The nanobody in this run covers a mostly helical patch on its target, enamine/imine deaminase, where small alanine and valine side chains lie among aspartates and other polar residues.

Target sequence: MSIERLETGARMSRIVKHNGTVYLCGQVCSDAEQNITEQTQTMLNKVEALLEQAGSSKKHMLSATIYVKSMEYFADMNAVWDAWVPEGYAPARACVEAKMARDALLVEISVVAALK

Starting nanobody: QVQLQESGGGLVQAGGSLRLSCAASGRTDDINSIAWFRQTPGKEREFVAAIIFRTGNTLYADSVKGRLTISRGNAKNTVSLQMNVLKPDDTAVYYCAATLLGSDVRFPYWGQGTQVTVSS

Numbering is sequential along each chain, with no antibody scheme. All structures and effects on binding are computed estimates, untested by experiment. Each step mutates the current lead, the best nanobody so far.

Is L101W an improvement or a regression relative to the starting design? A large regression in predicted binding. In CDR3, L101 only grazes target A75, and with tryptophan the nanobody has no reliable modeled position. There may be too little room for an indole ring, so leucine stays.

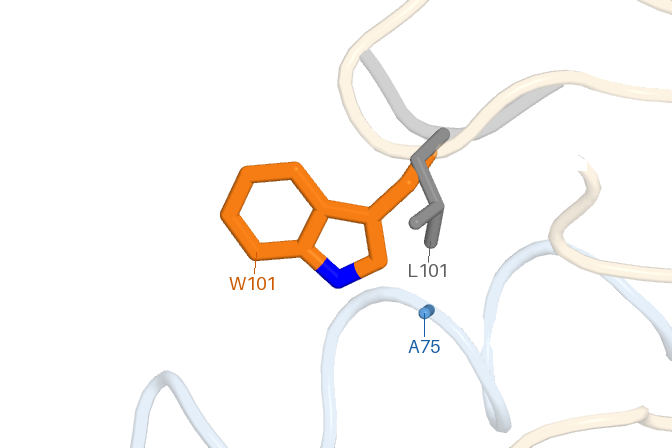
L101W beside target A75, with the old side chain in gray, the new one in orange and the target in blue. These views use one predicted model apiece and draw its polar contacts as dashes; the text goes by what most predictions agree on, which may be fewer bonds.

If only variants that improve binding are worth keeping, does R54W qualify? It does not; predicted binding falls sharply. R54 in CDR2 lightly brushes target E72 and A75, while the variant cannot be placed with confidence. A flexible, positive side chain plausibly suits this acidic area better than a bulky, neutral one.

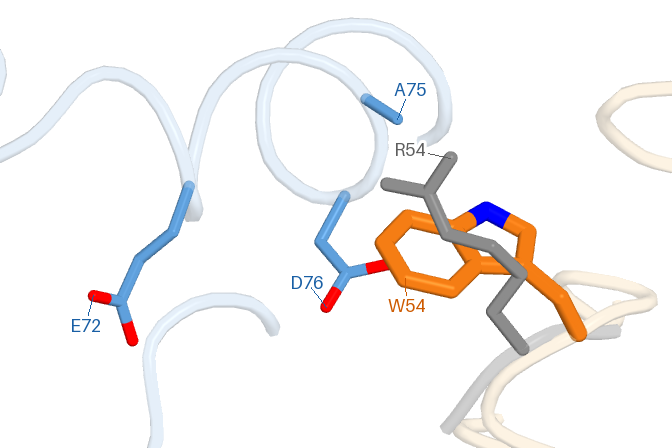
R54W with target E72, A75 and D76.

Does D30S damage the interface? No, binding is expected to hold. Neither aspartate nor serine at this CDR1 position makes a lasting contact with the target, which probably explains the indifference. The starting design remains the current lead.

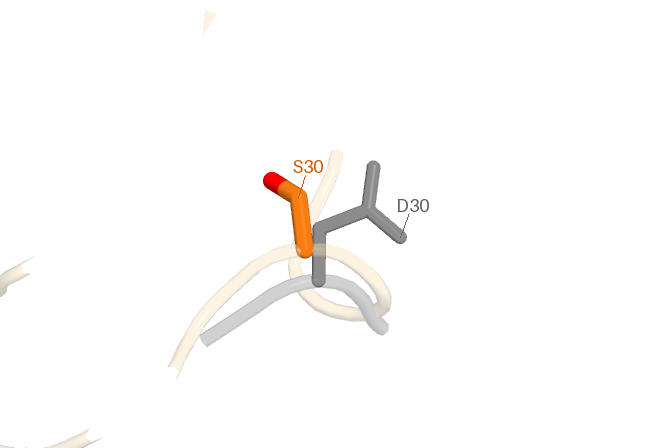
D30S, with no target residue close enough to be drawn.

Does I52W+L59Y weaken the interaction? Yes, the modeled interaction is much weaker. In CDR2, I52 rests against target D76 and A79, and L59 against target T37 and V80. With both enlarged, no dependable binding arrangement emerges. Crowding is a reasonable guess, though either mutation could be responsible, and both are dropped.

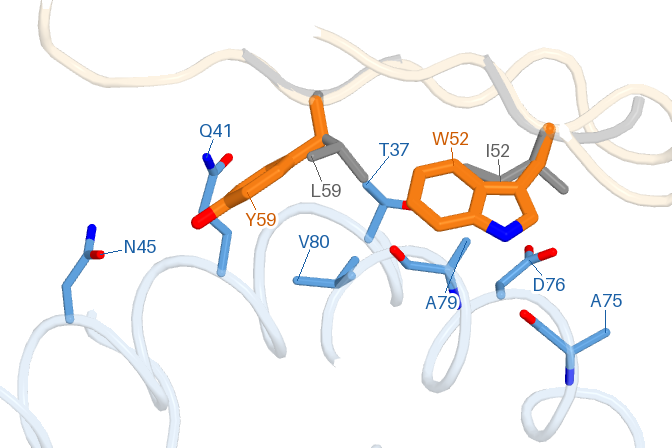
I52W+L59Y laid onto the earlier design's pose, with target residues including T37, D76, A79 and V80.

Is N32Y+S33W a gain or a loss for binding? A predicted loss. In CDR1, N32 lies against target A75 and hydrogen-bonds to its backbone, while S33 just reaches target A79. The variant's placement is uncertain. The large rings may sacrifice that hydrogen bond and overfill the space, and neither is kept.

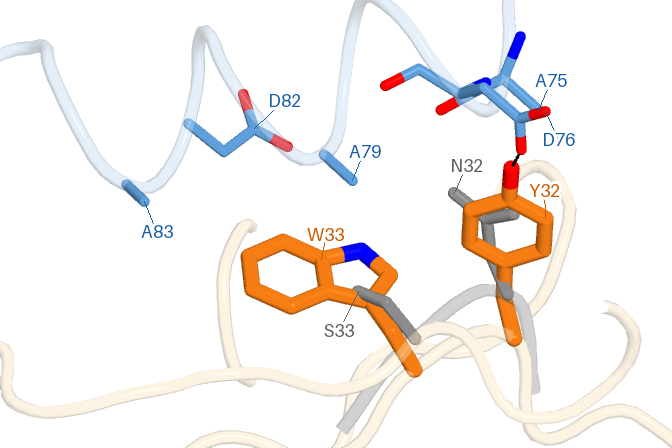
N32Y+S33W with target A75, D76, A79, D82 and A83.

Does L59W+R106G earn a place by improving binding? It does; predicted binding rises, and this variant becomes the current lead. W59 keeps leucine's contacts with target T37 and V80 and extends to Q41 and A79, suggesting that its broad ring covers this surface more fully. In CDR3, G106 gives up arginine's hydrogen bonds to the target backbone at D82 and V85, and only skims D82.

Elsewhere, binder F37 and F107 gain contact with target A83, while binder N32 loses its packing against target A75 and binder N57 its hydrogen bond to target T37. Glycine may let the loop settle differently, but the credit belongs to the pair.

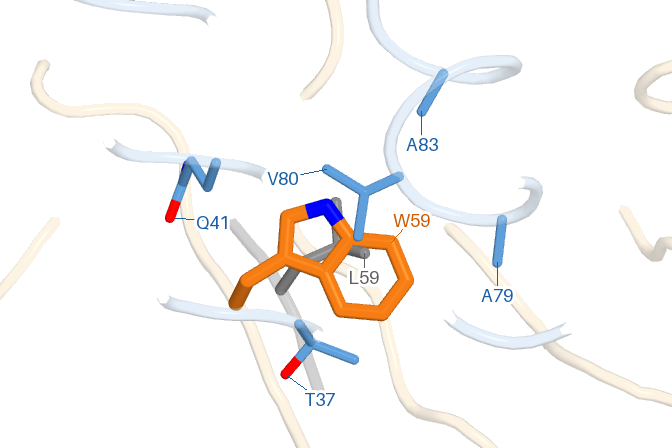
L59W with target T37, Q41, A79, V80 and A83.

Does N32D+R54T harm the interface? Yes, binding is predicted to suffer badly. In the current lead, N32 hydrogen-bonds to the backbone of target A75, and R54 forms a salt bridge with target D76. The variant finds no convincing fit and is set aside. Adding a negative charge while removing a positive one is probably unfavorable beside an acidic helix.

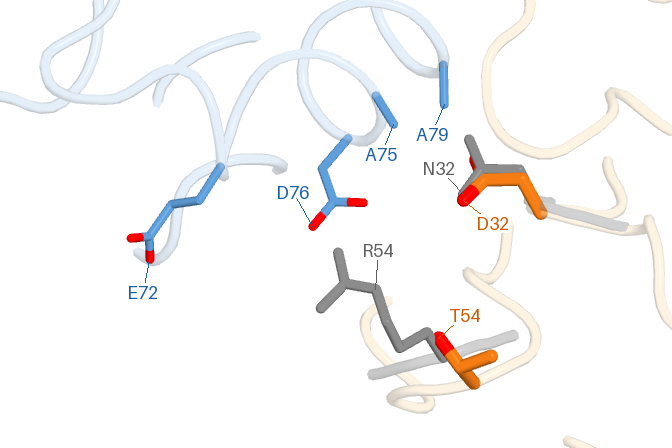
N32D+R54T laid onto the earlier design's pose, with target E72, A75, D76 and A79.

Does I52V+N57D loosen the nanobody's hold? Yes, the predicted hold weakens greatly. Binder I52 now sits against target T37 and D76, and binder N57 against T37. Valine shortens the nonpolar reach, and aspartate brings a negative charge toward an acidic surface. Either could explain why the variant has no settled position, and neither carries forward.

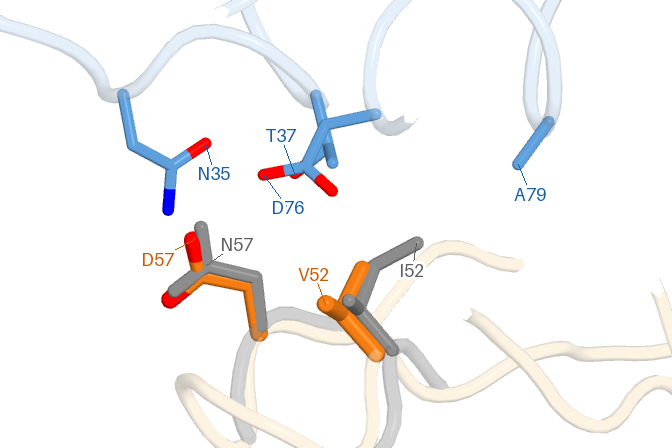
I52V+N57D with target N35, T37, D76 and A79.

Is W59V+G106P an advance or a setback? A setback in computed binding, so the current lead stands. Binder W59 spans target T37, Q41, A79 and V80, while G106 hardly meets target D82. The variant's contacts cannot be assigned reliably. Valine presumably covers less surface, and proline may restrict a backbone shape that glycine allows.

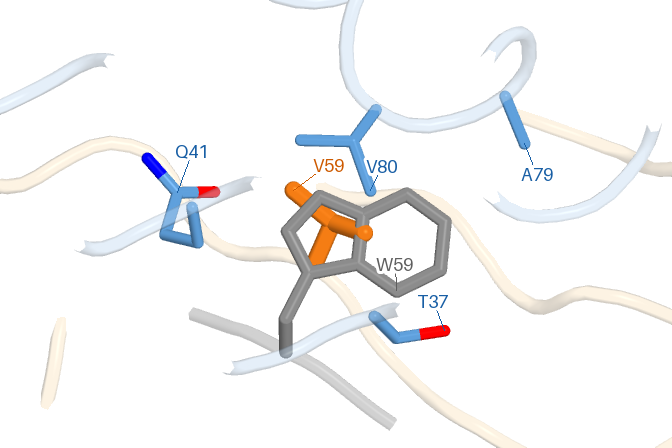
W59V with target T37, Q41, A79 and V80.

With room only for variants that bind better, does F107Y make the cut? It does; predicted binding goes up, and Y107 joins the current lead. The CDR3 ring still lies against target D82 and A83, and the residue now hydrogen-bonds to the backbone of target A79. Since tyrosine adds only a hydroxyl group, that bond is the likely source of the gain.

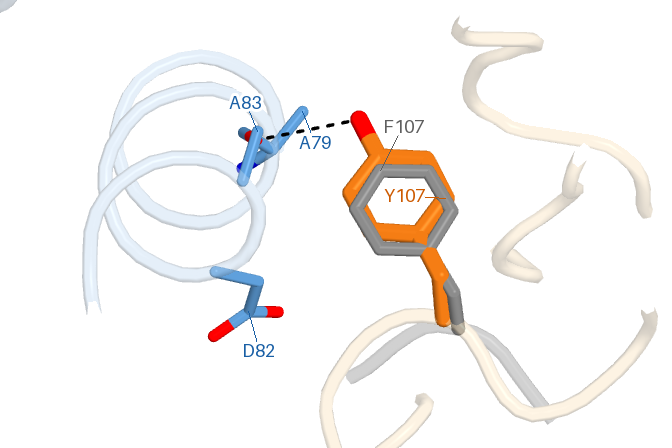
F107Y with target A79, D82 and A83.

Is T99H+P108A damaging to the interface? No, binding is predicted to benefit greatly, and both mutations carry forward. In CDR3, T99 scarcely reaches target D82, whereas H99 nestles against target N78, A79 and D82 and hydrogen-bonds to D82. Binder Y107 also gains packing against target A79.

Histidine offers a flat ring with polar nitrogens, a plausible match for an alanine beside an aspartate. Binder position 108 has no persistent target contact before or after, but removing proline could relax the loop, so the contributions cannot be separated.

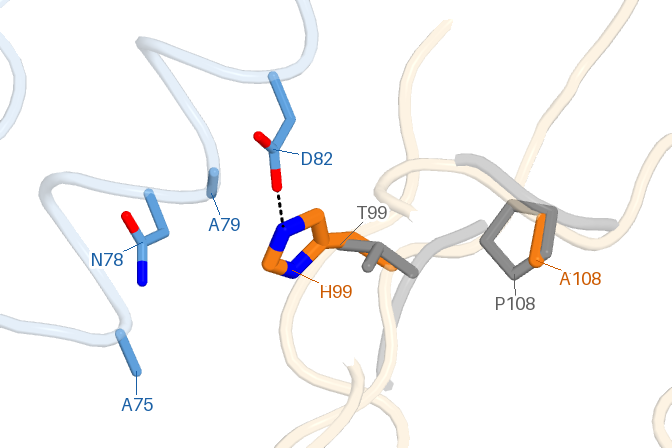
T99H+P108A with target A75, N78, A79 and D82.

Does G106L weaken the interaction? Yes, severely, according to the prediction. Binder G106 makes only glancing contact with target D82, yet leucine leaves the complex poorly defined. Glycine stays, and its value may lie in its small size or backbone freedom.

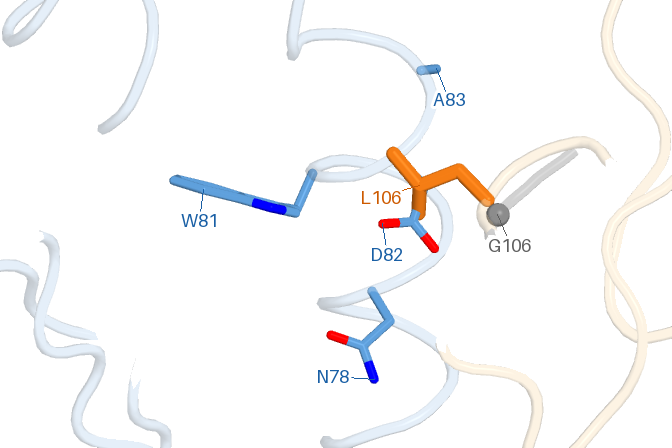
G106L laid onto the earlier design's pose, with target N78, W81, D82 and A83.

Is I52V+G106N better or worse than the current lead? Far worse in predicted binding. Binder V52 only brushes target T37 and D76, where isoleucine fits snugly, while binder N106 makes fuller contact with target D82 than glycine does. Lost CDR2 packing, a strained CDR3 or both may outweigh that added contact.

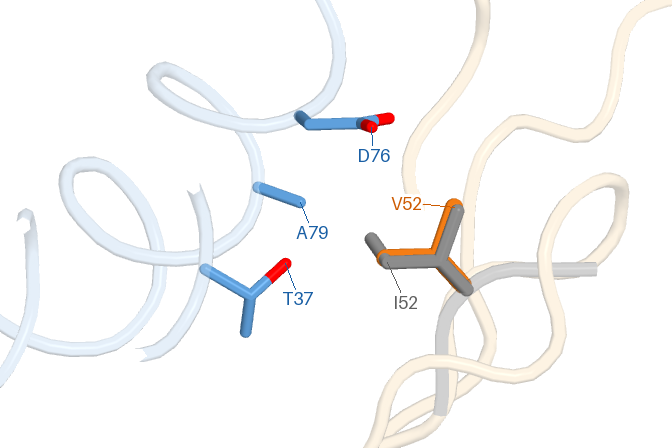
I52V with target T37, D76 and A79.

Does N57L+Y107K qualify as an improvement worth keeping? It does not; expected binding drops steeply. Binder N57 is at the fringe of target N35 and T37, while Y107 lies against target A79, D82 and A83 and bonds to the A79 backbone. The variant has no trustworthy placement. Lysine might seem suited to a nearby aspartate, but losing the ring and hydroxyl probably costs more, and leucine may contribute too.

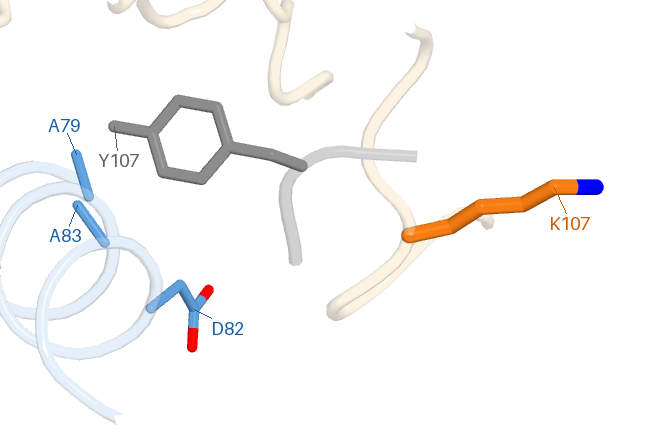
Y107K laid onto the earlier design's pose, with target A79, D82 and A83.

Does S33K+N57D hurt the interface? Yes, modeled binding suffers heavily, and the pair is discarded. Binder S33 has only marginal contact with target A79, as binder N57 does with target N35 and T37. The variant's position is unresolved, and these faint contacts do not explain so large a loss.

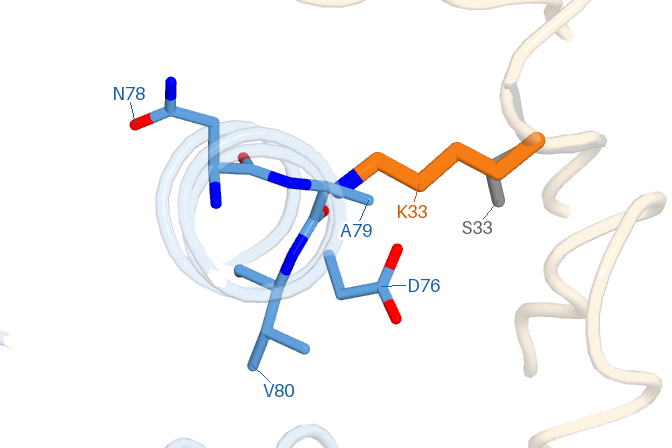
S33K laid onto the earlier design's pose, with target D76, N78, A79 and V80.

Is the interaction weaker with N32F+T58V? Yes, it is predicted to be far weaker. Binder F32 spreads over target A75, D76 and A79 but lacks asparagine's hydrogen bond to the A75 backbone. Binder V58, like threonine, only grazes target T37 and E38.

Although binder D62 gains a hydrogen bond to target N45, binder I52 loses its packing against target T37 and D76, and binder Y60 its backbone hydrogen bond to target Q41. The pair seems to shift the nanobody off useful contacts and is not kept.

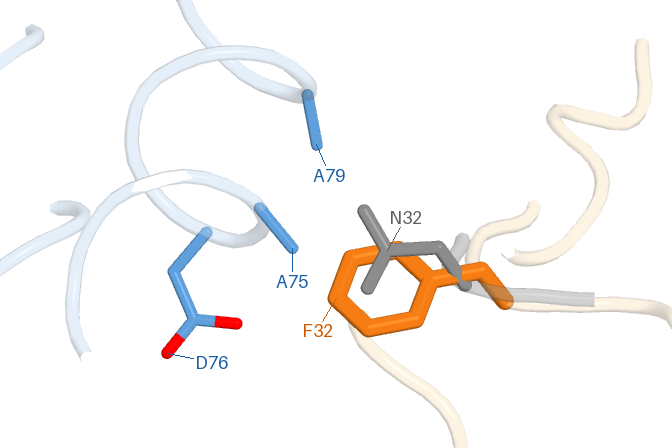
N32F with target A75, D76 and A79.

Is N32S+G106P an improvement or a regression? A large predicted regression, with no clear binding arrangement. Serine may be too short to reproduce the hydrogen bond and packing of binder N32 at target A75. Proline may stiffen the loop where G106 passes lightly by target D82.

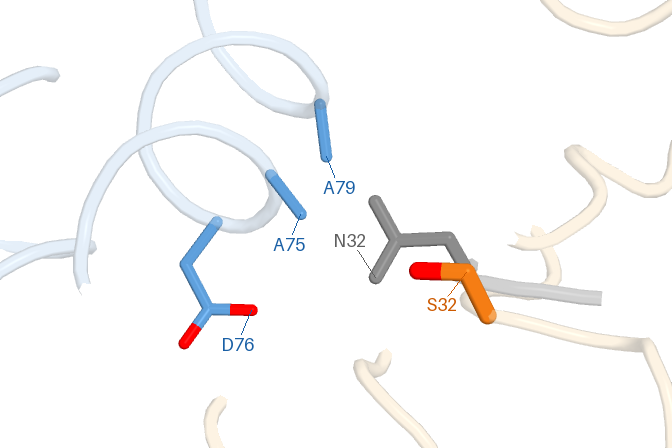
N32S with target A75, D76 and A79.

If stronger binding is the condition for keeping it, does W59L+G106R pass? It does not; computed binding falls a long way. Restoring these starting residues removes the tryptophan across target T37, Q41, A79 and V80 and the glycine near target D82, and the nanobody no longer settles reliably. This supports the value of W59 and G106 together without separating their roles.

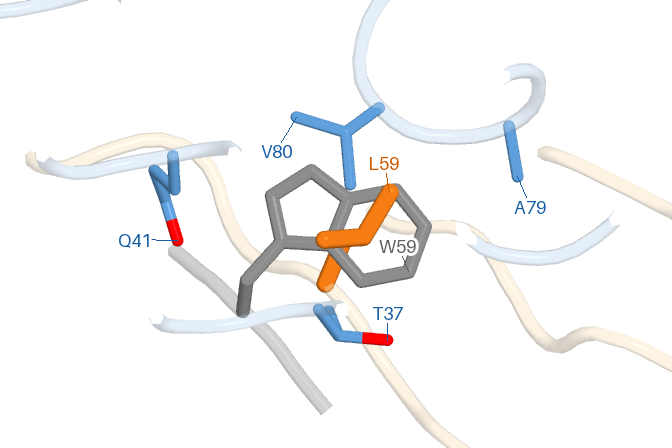
W59L with target T37, Q41, A79 and V80.

The best design overall is the lead from step 11, carrying L59W+T99H+R106G+F107Y+P108A. Its interface is modeled with confidence, and its predicted binding is far better than that of the start.

Final nanobody: QVQLQESGGGLVQAGGSLRLSCAASGRTDDINSIAWFRQTPGKEREFVAAIIFRTGNTWYADSVKGRLTISRGNAKNTVSLQMNVLKPDDTAVYYCAAHLLGSDVGYAYWGQGTQVTVSS

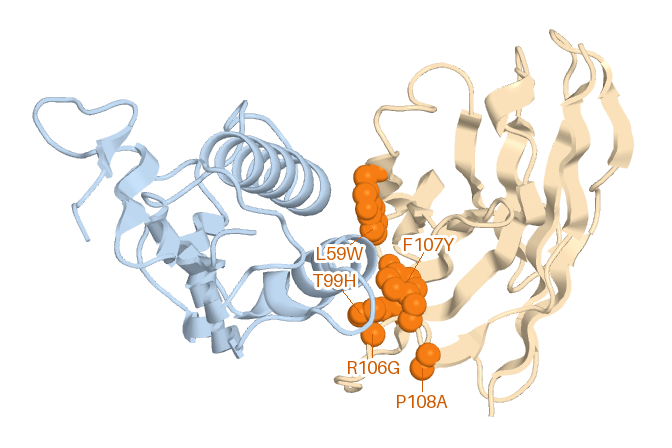
The whole final complex, with the target in pale blue, the binder in pale orange and side chains that differ from the start as orange spheres.

Against this target, the predictions favor rings laid over the small side chains of target A79, V80 and A83, with polar groups that reach nearby hydrogen-bond partners. On the binder, that means a broad aromatic at W59, a compact polar ring at H99 and a hydroxyl-bearing ring at Y107. Only the tyrosine's benefit is isolated, since W59 arrives with G106 and H99 with A108.

Around that core, the favored binder keeps the N32 amide for the target A75 backbone, the full length of I52 for target T37 and D76, and a positive R54 for target D76. Its framework also takes part: F37 and F47 meet target A83, E44 and R45 form salt bridges with target K59 and E87 respectively, and the Y60 backbone bonds to target Q41.

The predictions argue against replacing binder G106 or putting tryptophan at binder positions 54 and 101. With less certainty, because the evidence comes from paired mutations, they also disfavor bulky residues at binder positions 32, 33 and 52, smaller ones at 52 and 59, and aspartate at 32 or 57.